Engineer: The target is an AAA family ATPase from Actinomycetes, possibly just one domain: MLIWINGAFGSGKTTLTEELKRRLPDALVFDPEWIGFVLRGIVPVPTGNFQDLGLWRRQVISLAVGLVEEYPGRTVIAPMTLVNPRYSQEILGGLRRAGVPLHHVFLKVSAGELERRIAARVFHPGDPERDEAARRWCRERVPECVAAVASLPGDTLVMDGERPTRDLADEVVARVGRFG

The starting binder is a nanobody, numbered sequentially along its chain: QVQLVESGGGVVQPGRSLRLSCAASGSTSSIYEIGWYRQAPGKQRELVASILTSNGNTNYADSVKGRFTISRDNSKNTMYLQMNSLKPEDTAVYYCYAMDSDYDRDFGGKAIIYWGQGTQVTVSS

Co-folded model of the target and the binder:
Amino acid sequence: MLIWINGAFGSGKTTLTEELKRRLPDALVFDPEWIGFVLRGIVPVPTGNFQDLGLWRRQVISLAVGLVEEYPGRTVIAPMTLVNPRYSQEILGGLRRAGVPLHHVFLKVSAGELERRIAARVFHPGDPERDEAARRWCRERVPECVAAVASLPGDTLVMDGERPTRDLADEVVARVGRFG
Amino acid sequence: QVQLVESGGGVVQPGRSLRLSCAASGSTSSIYEIGWYRQAPGKQRELVASILTSNGNTNYADSVKGRFTISRDNSKNTMYLQMNSLKPEDTAVYYCYAMDSDYDRDFGGKAIIYWGQGTQVTVSS
Repeated sequence: MLIWINGAFGSGKTTLTEELKRRLPDALVFDPEWIGFVLRGIVPVPTGNFQDLGLWRRQVISLAVGLVEEYPGRTVIAPMTLVNPRYSQEILGGLRRAGVPLHHVFLKVSAGELERRIAARVFHPGDPERDEAARRWCRERVPECVAAVASLPGDTLVMDGERPTRDLADEVVARVGRFG
Repeated sequence: QVQLVESGGGVVQPGRSLRLSCAASGSTSSIYEIGWYRQAPGKQRELVASILTSNGNTNYADSVKGRFTISRDNSKNTMYLQMNSLKPEDTAVYYCYAMDSDYDRDFGGKAIIYWGQGTQVTVSS
């Protein structure tokens, strides 16, 4: 099966993934950003967002399907912000049409809490201008991430991402039945 | 910080050529893509051309394919846009841009974009 952990940048996707991996050490962590890094070394992405590439969306689906098929019995965990409704429908719909047992988890965090987390984060110690540029990039995307909650698929497990990670992991395990 | 300074804009007749330059300075080692956007009055910025710093692969807007060529001089940290067969429709402010890759375990990958101040290109009789 595949668990897609969605939510805003800074919503706790990485921390939840680490906790789930601790509970299922044979799980496969698949970060779709790595496909983006490969593609930006091959073709320019002038918008700055590799999710805009149809090729990225197709390759994410293809690799996820391949992982589920080639490593049966292993849970795939994909932590990725995927908040554009068209791209989300394309990728998650593509996985469902391919017969992937899919659990979509969304970590809901308020705009205020996201902004607090962004303000507290030091991205580049010793480089204040680059650090502020990274912070600005994150702030500019907060409204889109918050707005995405209104258009989530009905089978999405929406969780309060401000709760402790252990409680969130308990809820994921309960929703997906059993690991293993 | 990355700083970008454009030069080479001007007023030319249709069918003539211009060469734009973009000099980059500062912390440029992680820049992975550089290129040109343009903005005509009352329009949004549109891509003109871009080039990857690692391998020189390019992308061009359909409206400039075959007429414009983007290139780099790695030794001078400078990018060029050779604009041939200029048309009145090419009239715009041309902006150099550079993309920096940034990754954080909790906040993910980011594309940090630096912009030049722009240089005017006017193609008129």

Where does it sit?

Analyst: Its CDR2 and framework cover the target's Gly41 to Pro46 stretch, while CDR3 reaches Phe37, Arg121, Phe123 and Trp137. None of these binders has been made or assayed; structures and outcomes alike are computed.

Engineer: Do tyrosine 103 to arginine and lysine 110 to glutamine make the binder less effective?

Analyst: Yes, predicted binding is far weaker. In CDR3, Tyr103 packs against target Phe37, and Lys110 against target Phe123, Ala134, Trp137 and Cys138. The variant has no reliable pose, and neither substitution can be singled out.

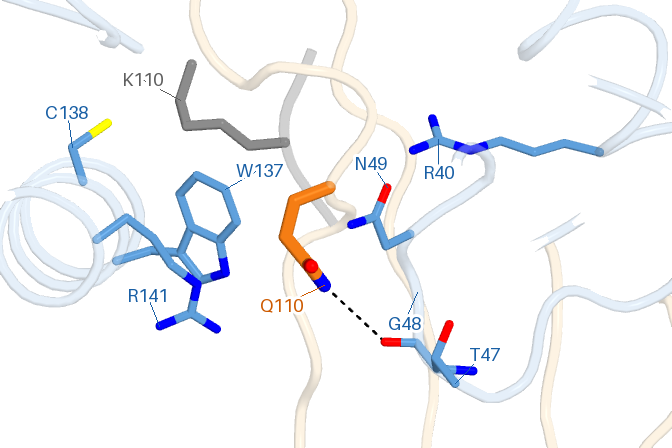
Lysine 110 to glutamine near target Trp137 and Cys138, with the old side chain gray, the new orange and target residues blue. In every panel, a dashed line is a polar contact in that particular model; some don't hold up in repeat predictions, and the text doesn't count them.

Engineer: If built, would serine 101 to valine beat the starting design?

Analyst: Probably not; it is predicted to fall far short. Ser101 in CDR3 hydrogen-bonds to target Arg40 and, through its backbone, Arg130. Valine lacks the hydroxyl, which may matter in these surroundings, but no dependable pose emerges.

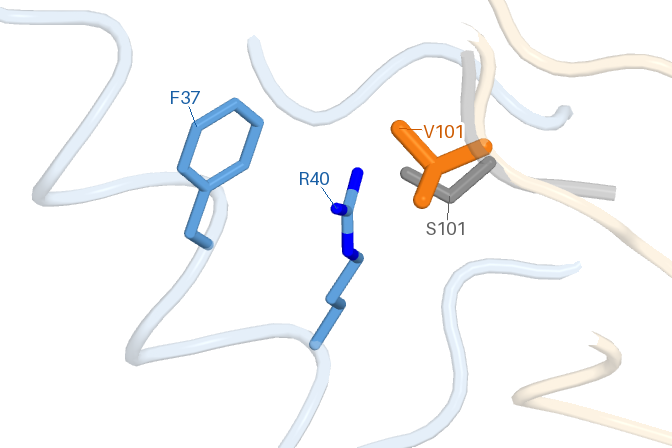
Serine 101 to valine, with target Phe37 and Arg40.

Engineer: Would you expect serine 30 to glycine, asparagine 59 to isoleucine and methionine 99 to glutamine to help?

Analyst: Yes, they are predicted to help, and this variant becomes the incumbent. Ile59 in CDR2 extends asparagine's packing on target Pro44 to Pro46, a good nonpolar match. In CDR3, Gln99 trades methionine's packing for hydrogen bonds to the target's Val45 and Pro46 backbone. Gly30 in CDR1 gives up a marginal contact, and Ser101 loses its bond to target Arg40. The credit belongs to the set.

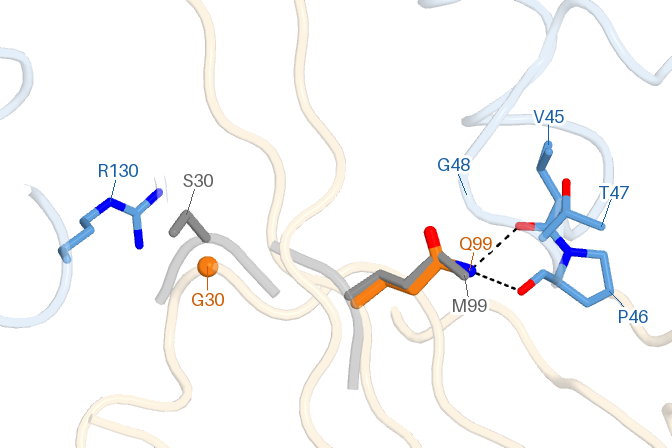
Methionine 99 to glutamine and serine 30 to glycine, with target Val45, Pro46 and Arg130.

Engineer: Is binding lower or higher after isoleucine 59 to phenylalanine and glycine 108 to tyrosine?

Analyst: Much lower, by prediction, with no trustworthy pose. Ile59 rests on the two target prolines, and Gly108 in CDR3 just grazes target Glu33. Either ring might crowd the interface, and losing glycine could strain the loop.

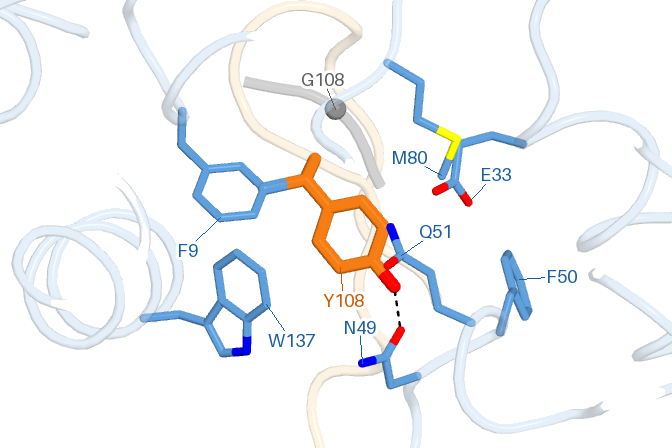
Glycine 108 to tyrosine, with target Glu33, Phe50 and Gln51.

Engineer: Do aspartate 100 to glycine and phenylalanine 107 to aspartate weaken binding?

Analyst: Yes, greatly, in the model, which cannot settle on a pose. Both lie in CDR3: Asp100 forms a salt bridge with target Arg130, and Phe107 fills a pocket including target Phe9, Ile118, Phe123 and Cys138. Burying charge there is plausibly costly, though the effects aren't separated.

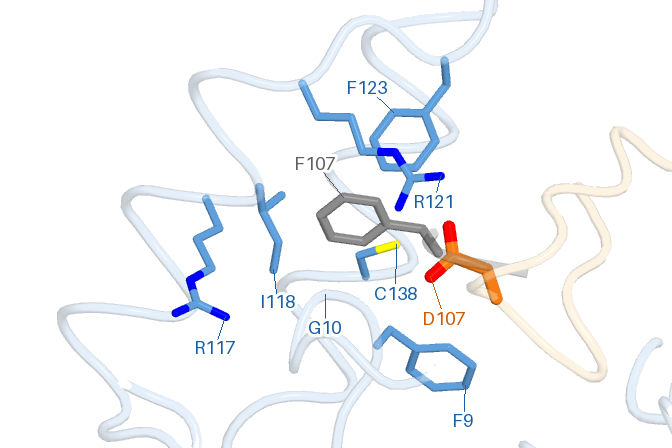
Phenylalanine 107 to aspartate, with target Phe9, Ile118, Phe123 and Cys138.

Engineer: Would tyrosine 103 to arginine alone beat the incumbent?

Analyst: Probably not; its predicted binding is weaker. Arginine still lies against target Phe37, but binder Asp104 loses target Arg121 and Phe123, and binder Arg105 loses target Thr14. Despite new contacts farther along CDR3, tyrosine's ring seems to seat the loop better.

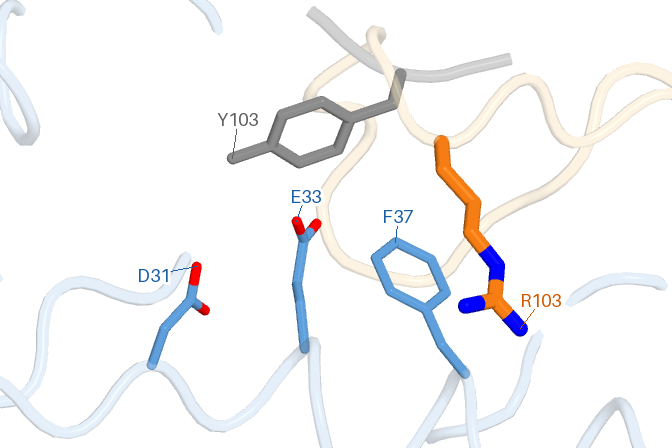
Tyrosine 103 to arginine, with target Asp31, Glu33 and Phe37.

Engineer: Should aspartate 100 to tyrosine help the binder engage?

Analyst: Yes, the prediction improves, making this the incumbent. The salt bridge to target Arg130 disappears, and tyrosine makes no steady contact. Binder Ser101 regains target Arg40 while losing Arg130. The bridge appears dispensable, but the contacts don't clearly explain the gain.

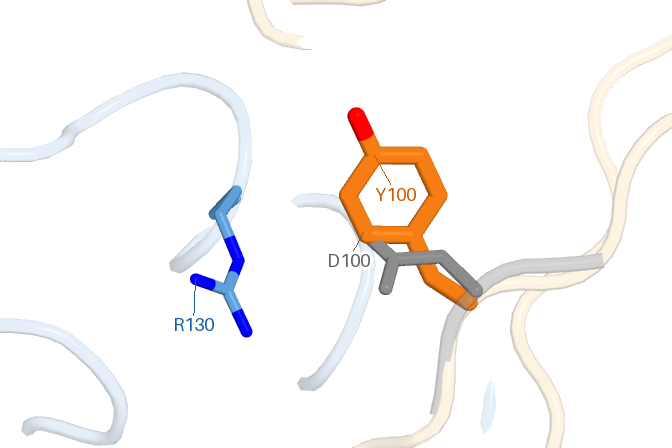
Aspartate 100 to tyrosine, with target Arg130.

Engineer: On this incumbent, is binding lower or higher after tyrosine 103 to arginine with lysine 110 to glutamine?

Analyst: Far lower, as modelled. Arg103 loses target Phe37. Gln110 keeps only Trp137 of lysine's target partners, adding Asn49 and a hydrogen bond to Arg141. Binder residues 105 to 107 lose contacts with target Thr14, Gly10 and Phe9, suggesting a displaced loop.

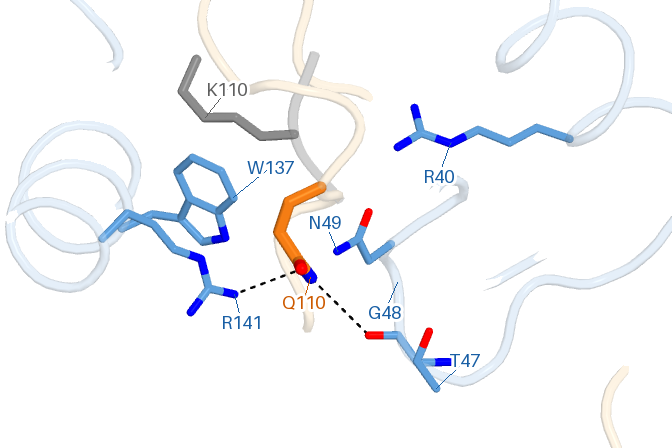
Lysine 110 to glutamine near target Asn49, Trp137 and Arg141, with the old binder laid onto the new pose.

Engineer: Do tyrosine 32 to glutamate and serine 101 to valine make the binder less effective?

Analyst: No, it is predicted to be more effective, and becomes the incumbent. Tyr32 in CDR1 and Ser101 both give up hydrogen bonds to target Arg40. Val101 now packs against that arginine, and binder Gln99 bonds to it while releasing target Pro46. Glu32 has no steady contact. Valine fared badly in the starting design, so its effect apparently depends on Glu32, the intervening substitutions, or both.

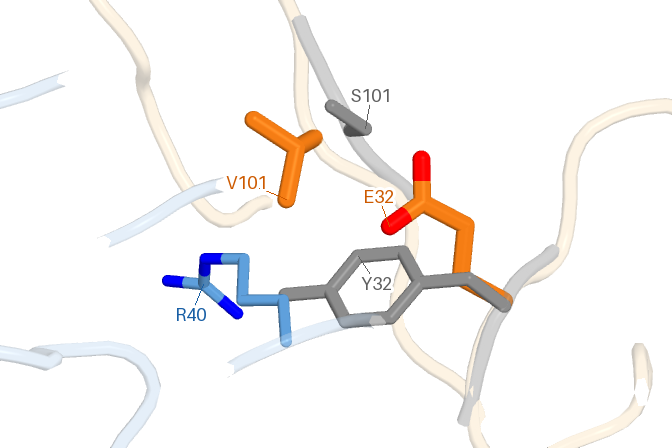
Serine 101 to valine and tyrosine 32 to glutamate, with target Arg40.

Engineer: Would a variant with serine 27 to glutamate, asparagine 57 to leucine and phenylalanine 107 to aspartate beat the incumbent?

Analyst: Probably not; computed binding falls far short, without a credible pose. Ser27 in CDR1 bonds through its backbone to target Arg130, and Asn57 in CDR2 bonds to the target's Ile42 backbone, which leucine's side chain cannot do. Charge in the Phe107 pocket is again a suspect, though never isolated.

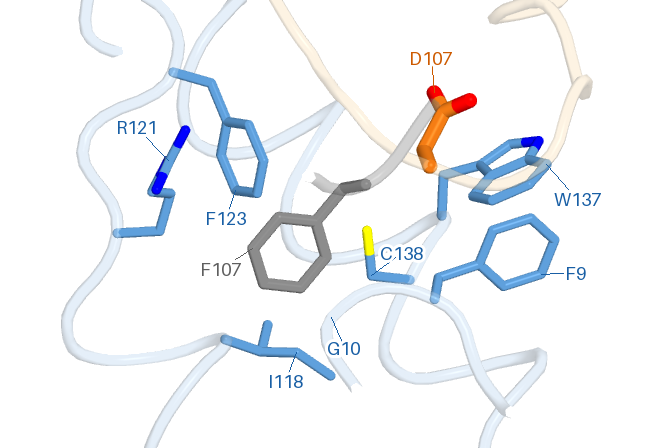
Phenylalanine 107 to aspartate near target Phe9, Ile118 and Phe123, with the variant laid onto the earlier design's pose.

Engineer: Would you expect lysine 110 to glutamine alone to help?

Analyst: No, predicted engagement is about unchanged, so the incumbent stays. Glutamine keeps target Trp137 but drops Phe123 and Ala134, while binder Asp102 gains a salt bridge to target Arg130. Lysine's charge seems unnecessary here.

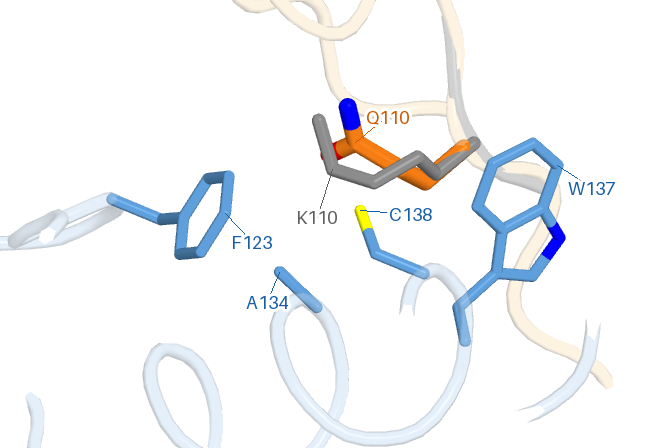
Lysine 110 to glutamine, with target Phe123, Ala134 and Trp137.

Engineer: Is binding lower or higher after serine 54 to aspartate?

Analyst: Neither; it is predicted to be essentially the same, and serine stays. Neither side chain steadily touches the target from this CDR2 position, which probably explains the tolerance.

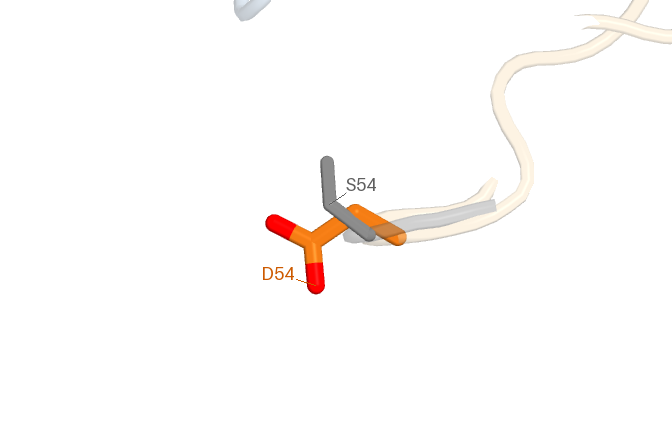
Serine 54 to aspartate, with no target residue close enough to draw.

Engineer: Does tyrosine 103 to arginine with lysine 110 to glutamine weaken the present incumbent?

Analyst: Yes, modelled binding drops. Arg103 retains target Phe37, and Gln110 lies against target Asn49 and Trp137. Binder Asp104 and Arg105 lose the same contacts as with arginine alone, and binder Asp106 nears the like-charged target Glu33. Since glutamine alone is neutral, arginine is the likelier cause.

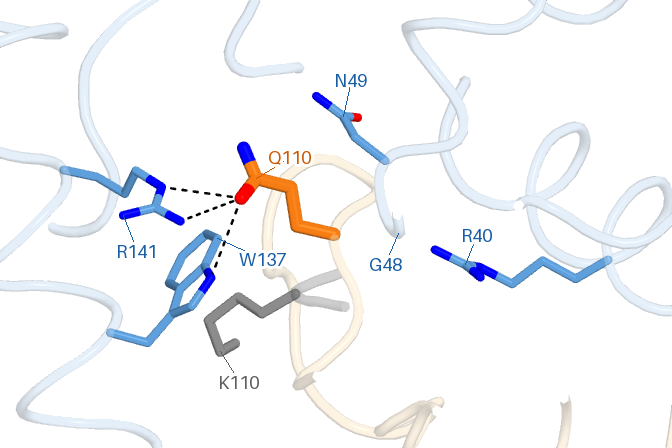
Lysine 110 to glutamine near target Asn49 and Trp137, with the old binder laid onto the new pose.

Engineer: If built, would aspartate 104 to tryptophan beat the incumbent?

Analyst: Probably not; it is expected to bind far less well. Tryptophan keeps the packing on target Phe123 and bonds to its backbone, but forfeits the salt bridge to target Arg121. Its CDR3 neighbours Arg105 and Asp106 lose target Thr14, Glu18 and Gly10, so the small acid may position this whole stretch.

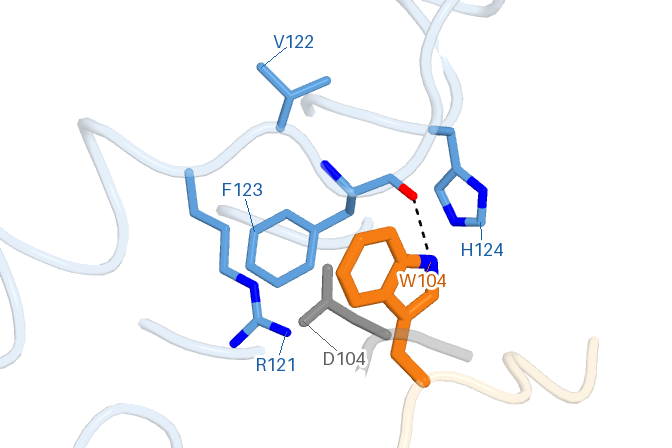
Aspartate 104 to tryptophan, with target Arg121 and Phe123.

Engineer: Should isoleucine 51 to proline help engagement?

Analyst: No, it is predicted to hinder it severely. Either residue only brushes target Pro44, and the target's Pro46 merely swaps binder Ile59 for Ser50. That hardly explains the drop; proline may distort the strand entering CDR2.

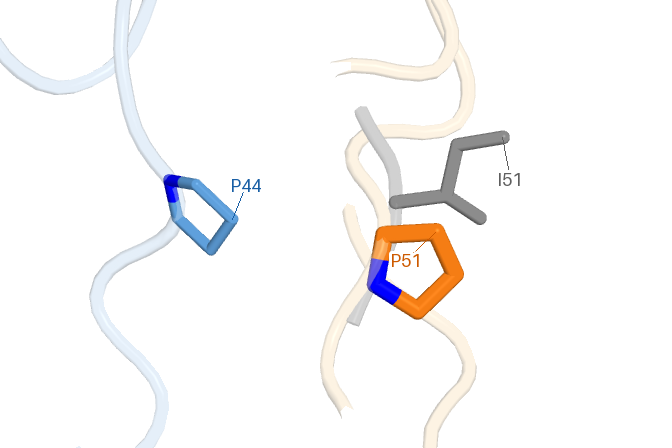
Isoleucine 51 to proline, with target Pro44.

Engineer: Is binding lower or higher after serine 54 to aspartate, tyrosine 103 to arginine and lysine 110 to glutamine together?

Analyst: Lower, by prediction. Asp54 stays clear of the target, Arg103 keeps target Phe37, and Gln110 again meets target Asn49 and Trp137. Binder Asp102, Asp104 and Arg105 lose contacts with target His124, Phe123 and Thr14 respectively. Arginine is again suspect, since the other two are individually neutral.

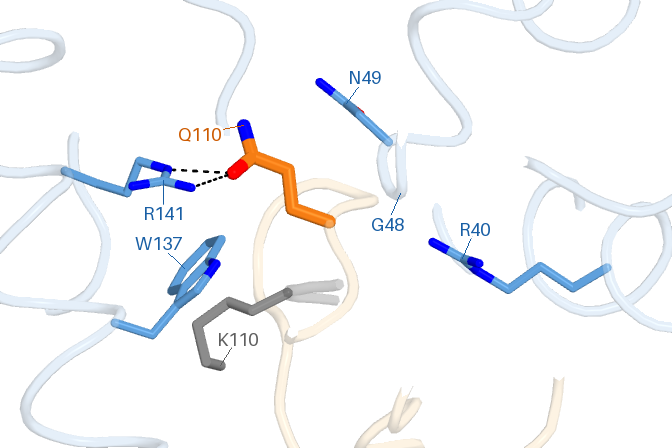
Lysine 110 to glutamine beside target Asn49 and Trp137, with the old binder laid onto the new pose.

Engineer: Which design comes out best?

Analyst: The incumbent, carrying Gly30, Glu32, Ile59, Gln99, Tyr100 and Val101: QVQLVESGGGVVQPGRSLRLSCAASGSTSGIEEIGWYRQAPGKQRELVASILTSNGNTIYADSVKGRFTISRDNSKNTMYLQMNSLKPEDTAVYYCYAQYVDYDRDFGGKAIIYWGQGTQVTVSS

It is predicted to bind far better than the start, with a confidently modelled interface in which Tyr100 now packs against target Arg130.

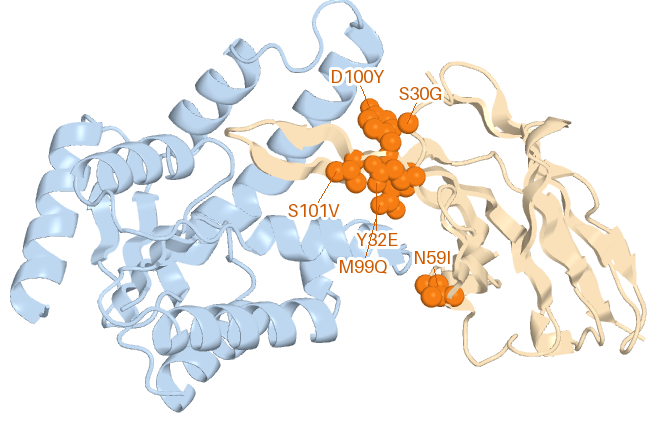
The whole final complex, target pale blue and binder pale orange, with side chains that differ from the start as orange spheres.

Engineer: What does this target want from a binder?

Analyst: The predictions favor a well-seated CDR3: tyrosine at 103 against target Phe37, aspartate at 104 facing target Arg121, and phenylalanine at 107 in the nonpolar pocket. They also favor isoleucine at 59 over the target's prolines, glutamine at 99 bonding to its backbone and Arg40, and valine at 101 with glutamate at 32, though these gains come only in groups. Tyrosine outdoes aspartate at 100, while 54 accepts aspartate and 110 glutamine.

They disfavor arginine at 103, tryptophan at 104 and proline at 51. With less certainty, since the substitutions are never isolated, they also argue against aspartate at 107 and aromatic rings at 59 and 108.